# Side-chain swaps in an antibody Fv against a bacterial DUF5655 protein

The starting design is an antibody Fv, modelled against strands, loops and a neighbouring helix of a bacterial DUF5655 domain-containing protein.

Target: MLLSLLSQYLEEVEAIINKLREVYVESYEEEVLAPDRINLQIRIRFLTGYLLELNEAVVVESAQLKYLSYRYHFQDKQNHLIFRYDNAPHFPNLDSFPHHKHLKNKVIATHKPSIDEVVQEVDRFITN

Starting design: VH: QVQLVQSGAEVKKPGASVKVSCKASGYSFLPYLVNWMRQAPGQGLEWMGWISTEDRSTTYADKFQGRVTFTLDTSISTAYMELSRLRSDDTAVYYCARGPTPPPLRKYWGQGTLVTVSS VL: DVVMTQSPLSLPVTLGQPASISCRSSQSLLYKGGLSLLHWYLQKPGQSPQLLIYLADFRLSGVPDRFSGSGSGTDFTLKISRVEAEDVGVYYCMQLFQTPLTFGQGTKLEIK

Predicted starting complex, target first:
């Protein structure tokens, strides 16, 4: 049985994805490793050609969600990076370490965005 | 992860109706469309329409408008296609399939239901 | 209605040789300058159709890499680099640009 906090989180993510229009959800996988631990993998192709990938490893600790790892990757139809958020420990000199954002030609400091914030950023990019 | 199992073959007389069921199993996180297609013996595929699992809205191909009805019983994860006033040229294998957009992967077709209309 | 025209309708191929199937639509299937709303299916003898290629050129996971789709707008091609015995069946293109959804006539691939 999945903990209620984690179950609620997965329902919130599903609701966010269900609001997207003119997309093809190429995969939507929830891997339950324990009642308090999941991996989430979502791959979304926009009919305009863009691709959004959302990957998370989530655990419940002390009645809070903890994101052990995440990767939110957004690219154009030619597979060129537009942006990516992740916490891979490759940039120890950033003030936000391990959190960072990749842009086409640089990496910048950032706080971890929510999936909702990533989806909103993608929507702004596509509509502008 | 989704499996679609259809009801068995049927033999009907002209003027009768047929109701084909399509039961989905497996977990789905996203709403989807249930498409209905048919294939007459030795012929190609023909789209009949769809029903949305989100709001039960339907779209029928003009050819079938007025003769076909799609319904859902969400308590048993089953979609239904009812075709009335059957004619001999309605003899076909009828397929249900998970729709084109959304949700993902239209690899889930039912096994098909042969409906034979003969006097 | 969008008319989908496949060629050839019959395609005998020697085992191990390439095959190519053409699909043409009566109007552009291009969505807002992005992707073309076209799928390729294979119906093996006695089976339900199965999706091979979606949105013109994306191969469904689990489909062998000898299958490829190409084209945009109105002209589309499915290629098999080396035909195997399991590839026998009828290939259909289908447009999803507008209702009614429509299929090509089918291309029957046979080993000669």
């Amino acid at each position: 049985m999945l903990l209620s906090l984690l179950s609620q989180y997965l329902e919130e993510v599903e609701a966010i994805i269900n609001k997207l229009r003119e997309v093809y959800v190429e995969s939507y996988e929830e891997e339950v490793l324990a009642p308090d631990r999941i991996n989430l993998q979502i791959r979304i192709r926009f009919l305009t050609g863009y691709l959004l990938e959302l990957n998370e490893a989530v655990v419940v600790e002390s009645a809070q969600l903890k994101y052990l790892s995440y990767r939110y990757h957004f690219q154009d139809k030619q597979n060129h990076l537009i942006f990516r958020y992740d916490n891979a420990p490759h940039f120890p000199n950033l003030d936000s370490f391990p959190h960072h954002k990749h842009l086409k030609n640089k990496v910048i400091a950032t706080h971890k965005p929510s999936i909702d914030e990533v989806v909103q950023e993608v929507d702004r990019f596509i509509t502008n | 992860q989704v499996q679609l199992v259809q009801s068995g073959a049927e033999v009907k007389k002209p003027g009768a109706s047929v109701k084909v069921s399509c039961k989905a199993s497996g977990y789905s996180f996203l709403p989807y469309l249930v498409n209905w297609m048919r294939q007459a013996p030795g012929q190609g595929l023909e789209w009949m329409g769809w029903i949305s699992t989100e709001d039960r809205s339907t779209t029928y191909a003009d050819k079938f408008q007025g003769r076909v009805t799609f319904t859902l019983d969400t308590s048993i994860s089953t979609a239904y296609m009812e075709l009335s006033r059957l004619r001999s040229d309605d003899t076909a294998v009828y397929y249900c399939a998970r729709g084109p957009t959304p949700p993902p992967l239209r690899k889930y077709w039912g096994q098909g239901t042969l409906v034979t209309v003969s006097s | 209605d969008v008319v989908m025209t496949q060629s050839p309708l019959s395609l005998p191929v020697t085992l191990g040789q390439p095959a190519s199937i053409s699909c043409r639509s009566s109007q552009s299937l291009l969505y807002k300058g992005g992707l073309s709303l076209l799928h390729w299916y294979l119906q093996k003898p006695g089976q339900s159709p199965q999706l091979l290629i979606y949105l013109a050129d994306f191969r469904l996971s689990g489909v062998p890499d000898r299958f490829s789709g190409s084209g945009s707008g109105t002209d589309f091609t499915l290629k098999i680099s080396r035909v195997e015995a399991e590839d026998v069946g009828v290939y259909y293109c289908m447009q999803l640009f507008q209702t009614p959804l429509t299929f090509g006539q089918g291309t029957k691939l046979e080993i000669k």

Numbering is sequential along each chain. Binder residues are marked HC (heavy chain) or LC (light chain), and unmarked residues are the target's.

LC Y31, L35, L37 and L55 surround L47, while LC Y54 and L55 meet Y24. LC K32 forms a salt bridge with E22, LC Y54 hydrogen-bonds to E26, and LC F58 rests against R45. HC F29 lies against E14 and Y28, HC L30 against V25, and HC P31 against N18.

All structures and outcomes here are computed, not measured in an assay. Each design is made from, and compared with, the best so far, called the parent.

## Design 1: LC G34L + LC L96D

Once LC G34L + LC L96D is introduced, the Fv is predicted to bind more tightly. LC G34 only grazes the target, whereas leucine settles against L47 and T48. LC L96 has no steady partner, whereas aspartate hydrogen-bonds to Y24. Either swap could help, and the pose also shifts: HC L30 moves from V25 to E14, HC P100 reaches V25, and LC L35 loses its backbone hydrogen bond with L47. This design becomes the parent.

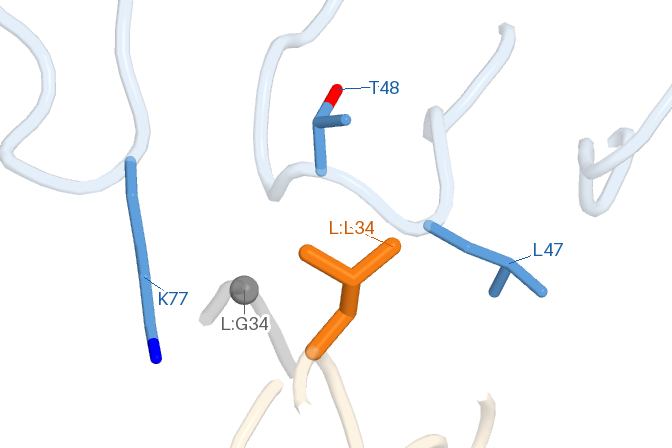
LC G34L beside L47, T48 and K77, with the old residue gray, the new one orange and target residues blue. The close-ups each come from a single predicted structure, whose polar contacts are dashed; the text goes by what most predictions agree on, which may be fewer bonds.

## Design 2: LC K32E + LC S61L

Introduced into the parent, LC K32E + LC S61L produces a large loss in predicted binding. The Fv can no longer be placed reliably. Glutamate replaces the lysine paired with E22, plausibly turning attraction into repulsion, though changing LC S61, which skims E26, may also cost something. The parent stays.

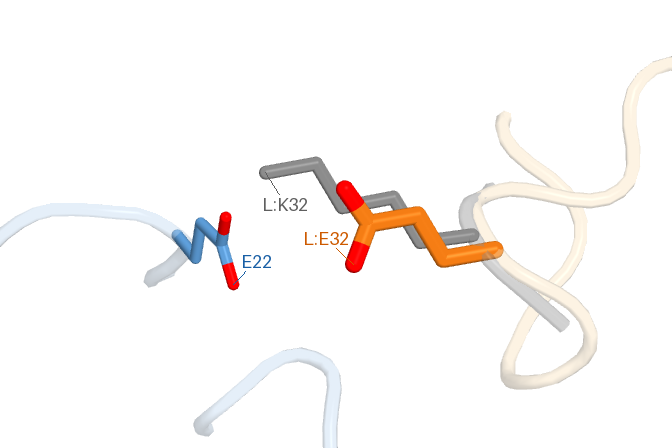
LC K32E beside target E22.

## Design 3: HC Y32L + LC L55V

HC Y32L + LC L55V is expected to leave the Fv less able to bind. LC L55 spans Y24 and L47, but the shorter valine reaches only Y24. That lost reach seems the likelier cause, since HC position 32 has no steady contact before or after. Neither swap is kept.

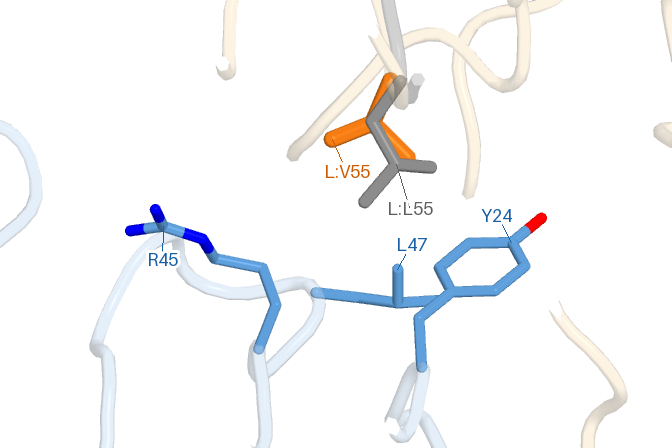
LC L55V with target Y24, R45 and L47.

## Design 4: HC T101V + HC L105I

One would expect HC T101V + HC L105I to bind about as tightly as the parent. HC V101 keeps V25 and adds Y28, HC I105 retains Y24 and E26, and HC F29 picks up E14. Both swaps roughly preserve size, and the extra contacts bring no evident benefit, so the parent stands.

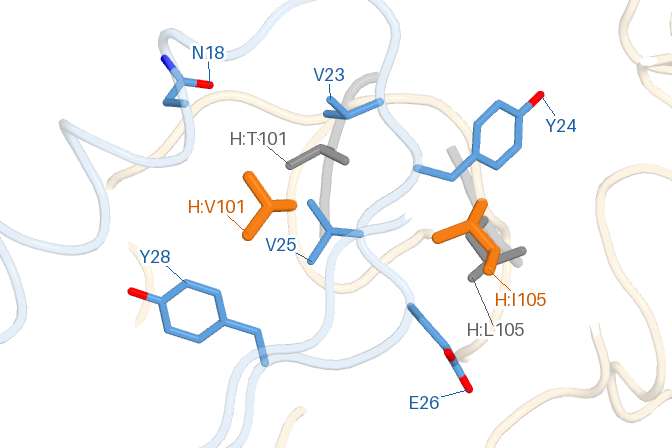
HC T101V + HC L105I with target N18, V23 through E26, and Y28.

## Design 5: HC Y32S + LC L37I

With HC Y32S + LC L37I, the modelled interaction is essentially undisturbed. HC position 32 still has no steady partner. Isoleucine only brushes Y24 and L47, which LC L37 rests against, while LC S61 gains a hydrogen bond to R43. The leucine's contacts may be dispensable, or their loss offset. The parent is unchanged.

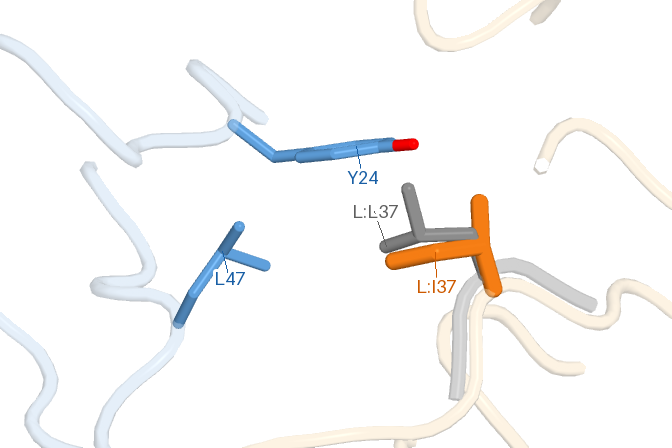
LC L37I with target Y24 and L47.

## Design 6: LC L37I + LC D96E

Once LC L37I + LC D96E is introduced, predicted binding is neither appreciably tighter nor weaker. LC I37 now lacks any steady contact, again suggesting that close packing here is optional. LC E96 preserves the hydrogen bond to Y24, so either acid seems able to serve that tyrosine. HC F29 also gains contact with E14, including a backbone hydrogen bond. Neither swap carries forward.

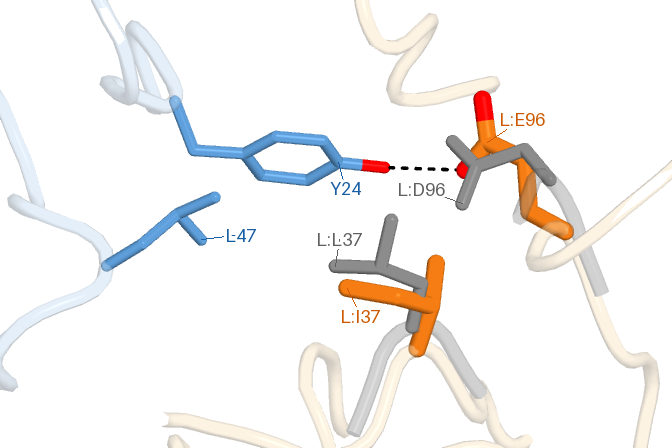
LC L37I + LC D96E with target Y24 and L47.

## Design 7: HC L105R + LC L35M

In the parent, HC L105R + LC L35M produces a loss in computed binding. HC L105 lies across Y24 and E26, but arginine leaves both and merely grazes V25. LC M35 keeps L47 and adds K77. Y24 also loses LC L37 and H39, although it gains LC Y54. Poorer nonpolar cover over its ring is a plausible cause. The parent stays.

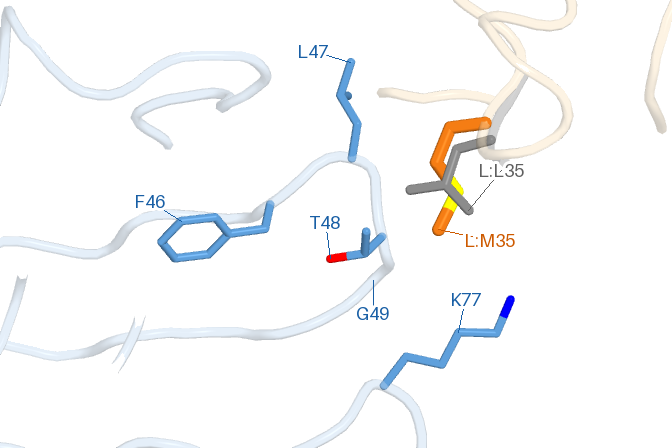
LC L35M with target F46 through G49, and K77.

## Design 8: LC L35Y + LC L37Y

LC L35Y + LC L37Y is predicted to leave the Fv far less able to bind. Both leucines touch L47 in the parent, and LC L37 also meets Y24. Two bulky rings may overcrowd this patch, but without a dependable placement that remains an inference. Both swaps are dropped.

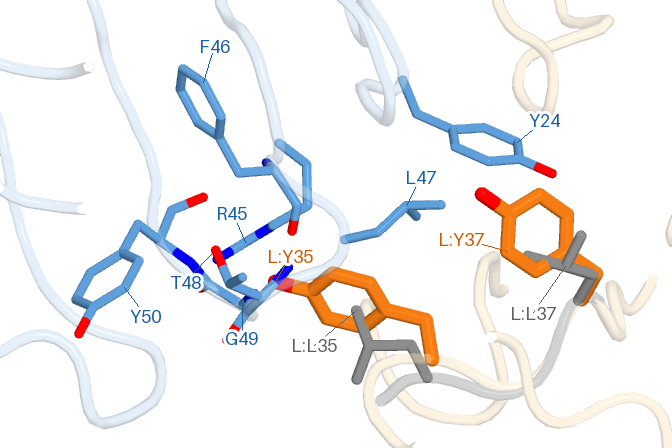
LC L35Y + LC L37Y laid onto the parent's pose, near target Y24 and R45 through Y50.

## Design 9: HC Y32Q + LC F58N

One would expect HC Y32Q + LC F58N to bind much more weakly than the parent. No trustworthy arrangement emerges. LC F58 offers a broad aromatic face to the long side chains of R45 and K77, which a small, polar asparagine cannot reproduce. That is the likelier explanation, given that HC Y32 lacks steady contacts. The parent stands.

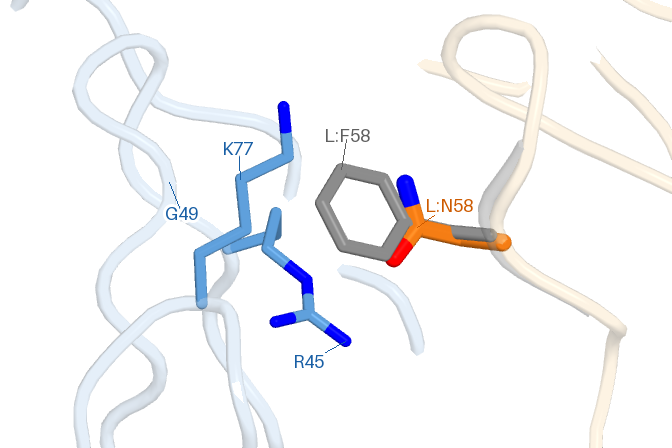
LC F58N laid onto the parent's pose, with target R45, G49 and K77.

## Design 10: LC L34F + LC D96Y

Due to LC L34F + LC D96Y, the predicted interaction is severely undermined. Its geometry becomes uncertain too. Phenylalanine may be too large where LC L34 meets L47 and T48, while tyrosine puts a ring in place of the acid bonded to Y24. Either could be responsible, and neither is kept.

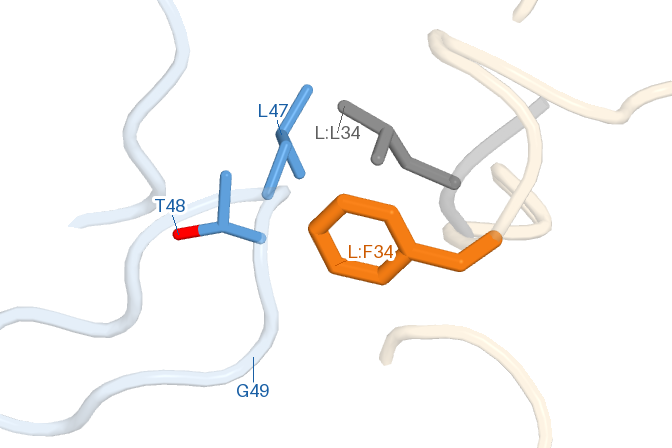
LC L34F laid onto the parent's pose, with target L47, T48 and G49.

## Design 11: LC L34V + LC S61D

Once LC L34V + LC S61D is introduced, the Fv is predicted to become a far weaker binder. LC V34 keeps T48 but loses L47. LC D61 makes a backbone hydrogen bond to E26, yet brings a negative charge close to that glutamate. Lost packing and repulsion probably outweigh the gains, which include a hydrogen bond from HC Y27 to E30. The parent stays.

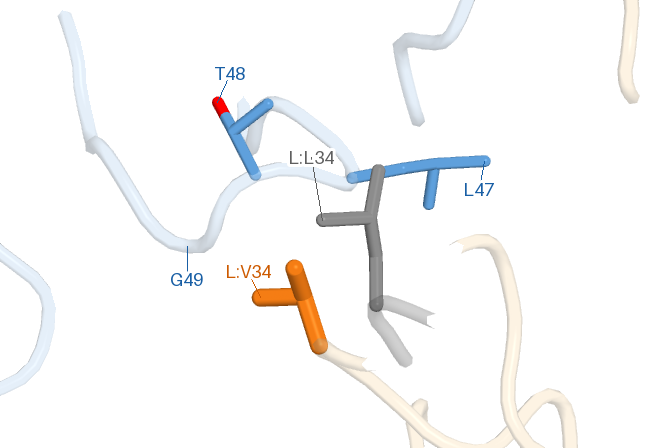
LC L34V with target L47, T48 and G49.

## Design 12: HC P103R + LC D57E

Introduced into the parent, HC P103R + LC D57E produces a gain in predicted binding. HC P103 rests on Y24, whereas arginine lies against V23 and hydrogen-bonds to the L20 backbone, despite the like charge of nearby R21. LC D57 has no steady contact, but glutamate, one carbon longer, forms a salt bridge with K77. Added reach may help at either position. This design becomes the parent.

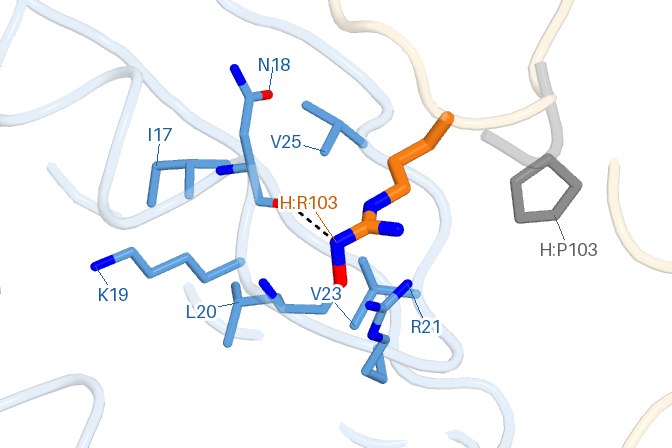
HC P103R with target I17 through R21, V23 and V25.

## Design 13: HC L105Y + LC L34Q

HC L105Y + LC L34Q is expected to leave the Fv less able to bind. HC Y105 keeps Y24 but trades E26 for V25, hydrogen-bonding to its backbone, and HC R103 loses V23. LC Q34 still meets L47 and T48, though a polar amide may suit them less well. With contacts gained as well as lost, the cause is unclear. The parent is retained.

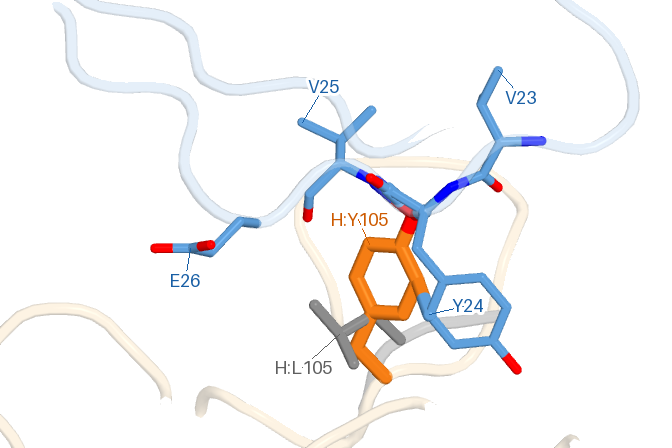
HC L105Y with target V23 through E26.

## Design 14: HC R103K + LC Y54N

One would expect HC R103K + LC Y54N to bind more weakly than the parent. Lysine keeps the charge and touches V23 and Y24, but lacks arginine's hydrogen bond to L20. LC N54 retains Y24 and the hydrogen bond to E26, yet loses the ring's packing against E26 and R45. The LC E57 salt bridge and the bonds from LC S61 to E26 also disappear, so the cost may be widely spread. Neither swap is kept.

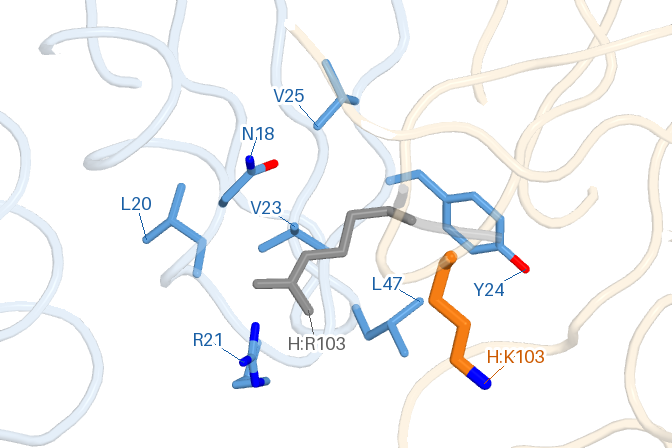
HC R103K with target residues including L20, R21, V23 and Y24.

## Design 15: HC R103D + LC L55Y

Due to HC R103D + LC L55Y, the computed interaction is greatly undermined. The Fv has no reliable placement. Aspartate lacks the reach and hydrogen-bond donors that arginine offers the L20 backbone, and tyrosine may crowd the space where LC L55 meets Y24 and L47. The parent stands.

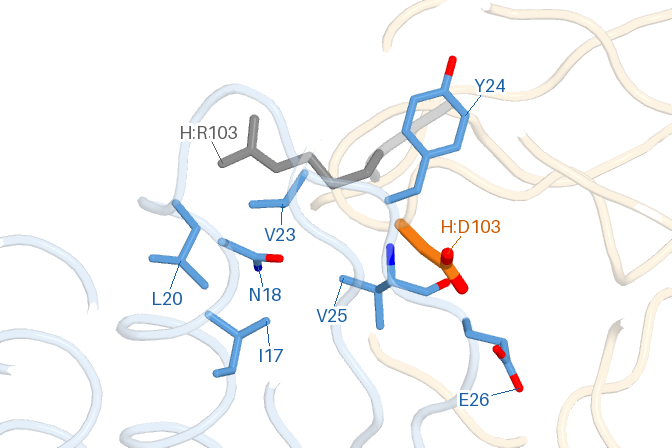
HC R103D laid onto the parent's pose, with target residues including N18, L20, V23 and Y24.

## The final design: LC G34L + LC L96D + HC P103R + LC D57E

Design 12 is the best overall. It is predicted to bind far better than the start, with moderate confidence in its modelled interface.

Final design: VH: QVQLVQSGAEVKKPGASVKVSCKASGYSFLPYLVNWMRQAPGQGLEWMGWISTEDRSTTYADKFQGRVTFTLDTSISTAYMELSRLRSDDTAVYYCARGPTPRPLRKYWGQGTLVTVSS VL: DVVMTQSPLSLPVTLGQPASISCRSSQSLLYKGLLSLLHWYLQKPGQSPQLLIYLAEFRLSGVPDRFSGSGSGTDFTLKISRVEAEDVGVYYCMQDFQTPLTFGQGTKLEIK

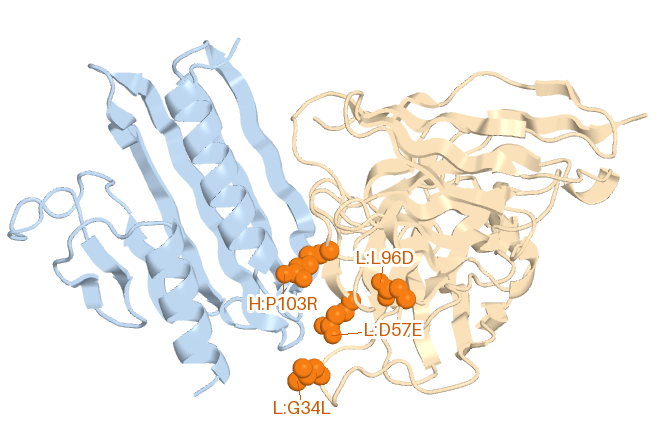
The whole final complex, with the target pale blue, the binder pale orange and side chains that differ from the start as orange spheres.

## What this target wants from a binder

Because the swaps come in pairs, preferences at single positions are inferences. The predictions favor medium-sized nonpolar side chains around L47 and Y24, particularly leucine at LC 34, LC 35, LC 55 and HC 105. Isoleucine appears tolerated at HC 105 and LC 37. They also favor aromatic rings at LC 54 and LC 58, lying against the charged side chains of E26, R45 and K77.

Around this core, the favored polar partners are lysine at LC 32 for E22, either acid at LC 96 for Y24, glutamate at LC 57 for K77, serine at LC 61 for E26 and R43, and arginine at HC 103 for the L20 backbone.

The predictions argue against acids beside E22 or E26, against replacing the leucines around L47 with bulky rings, and against shortening LC 34 or LC 55 to valine. They likewise disfavor trading the LC 54 and LC 58 rings for asparagine, or putting arginine or tyrosine at HC 105.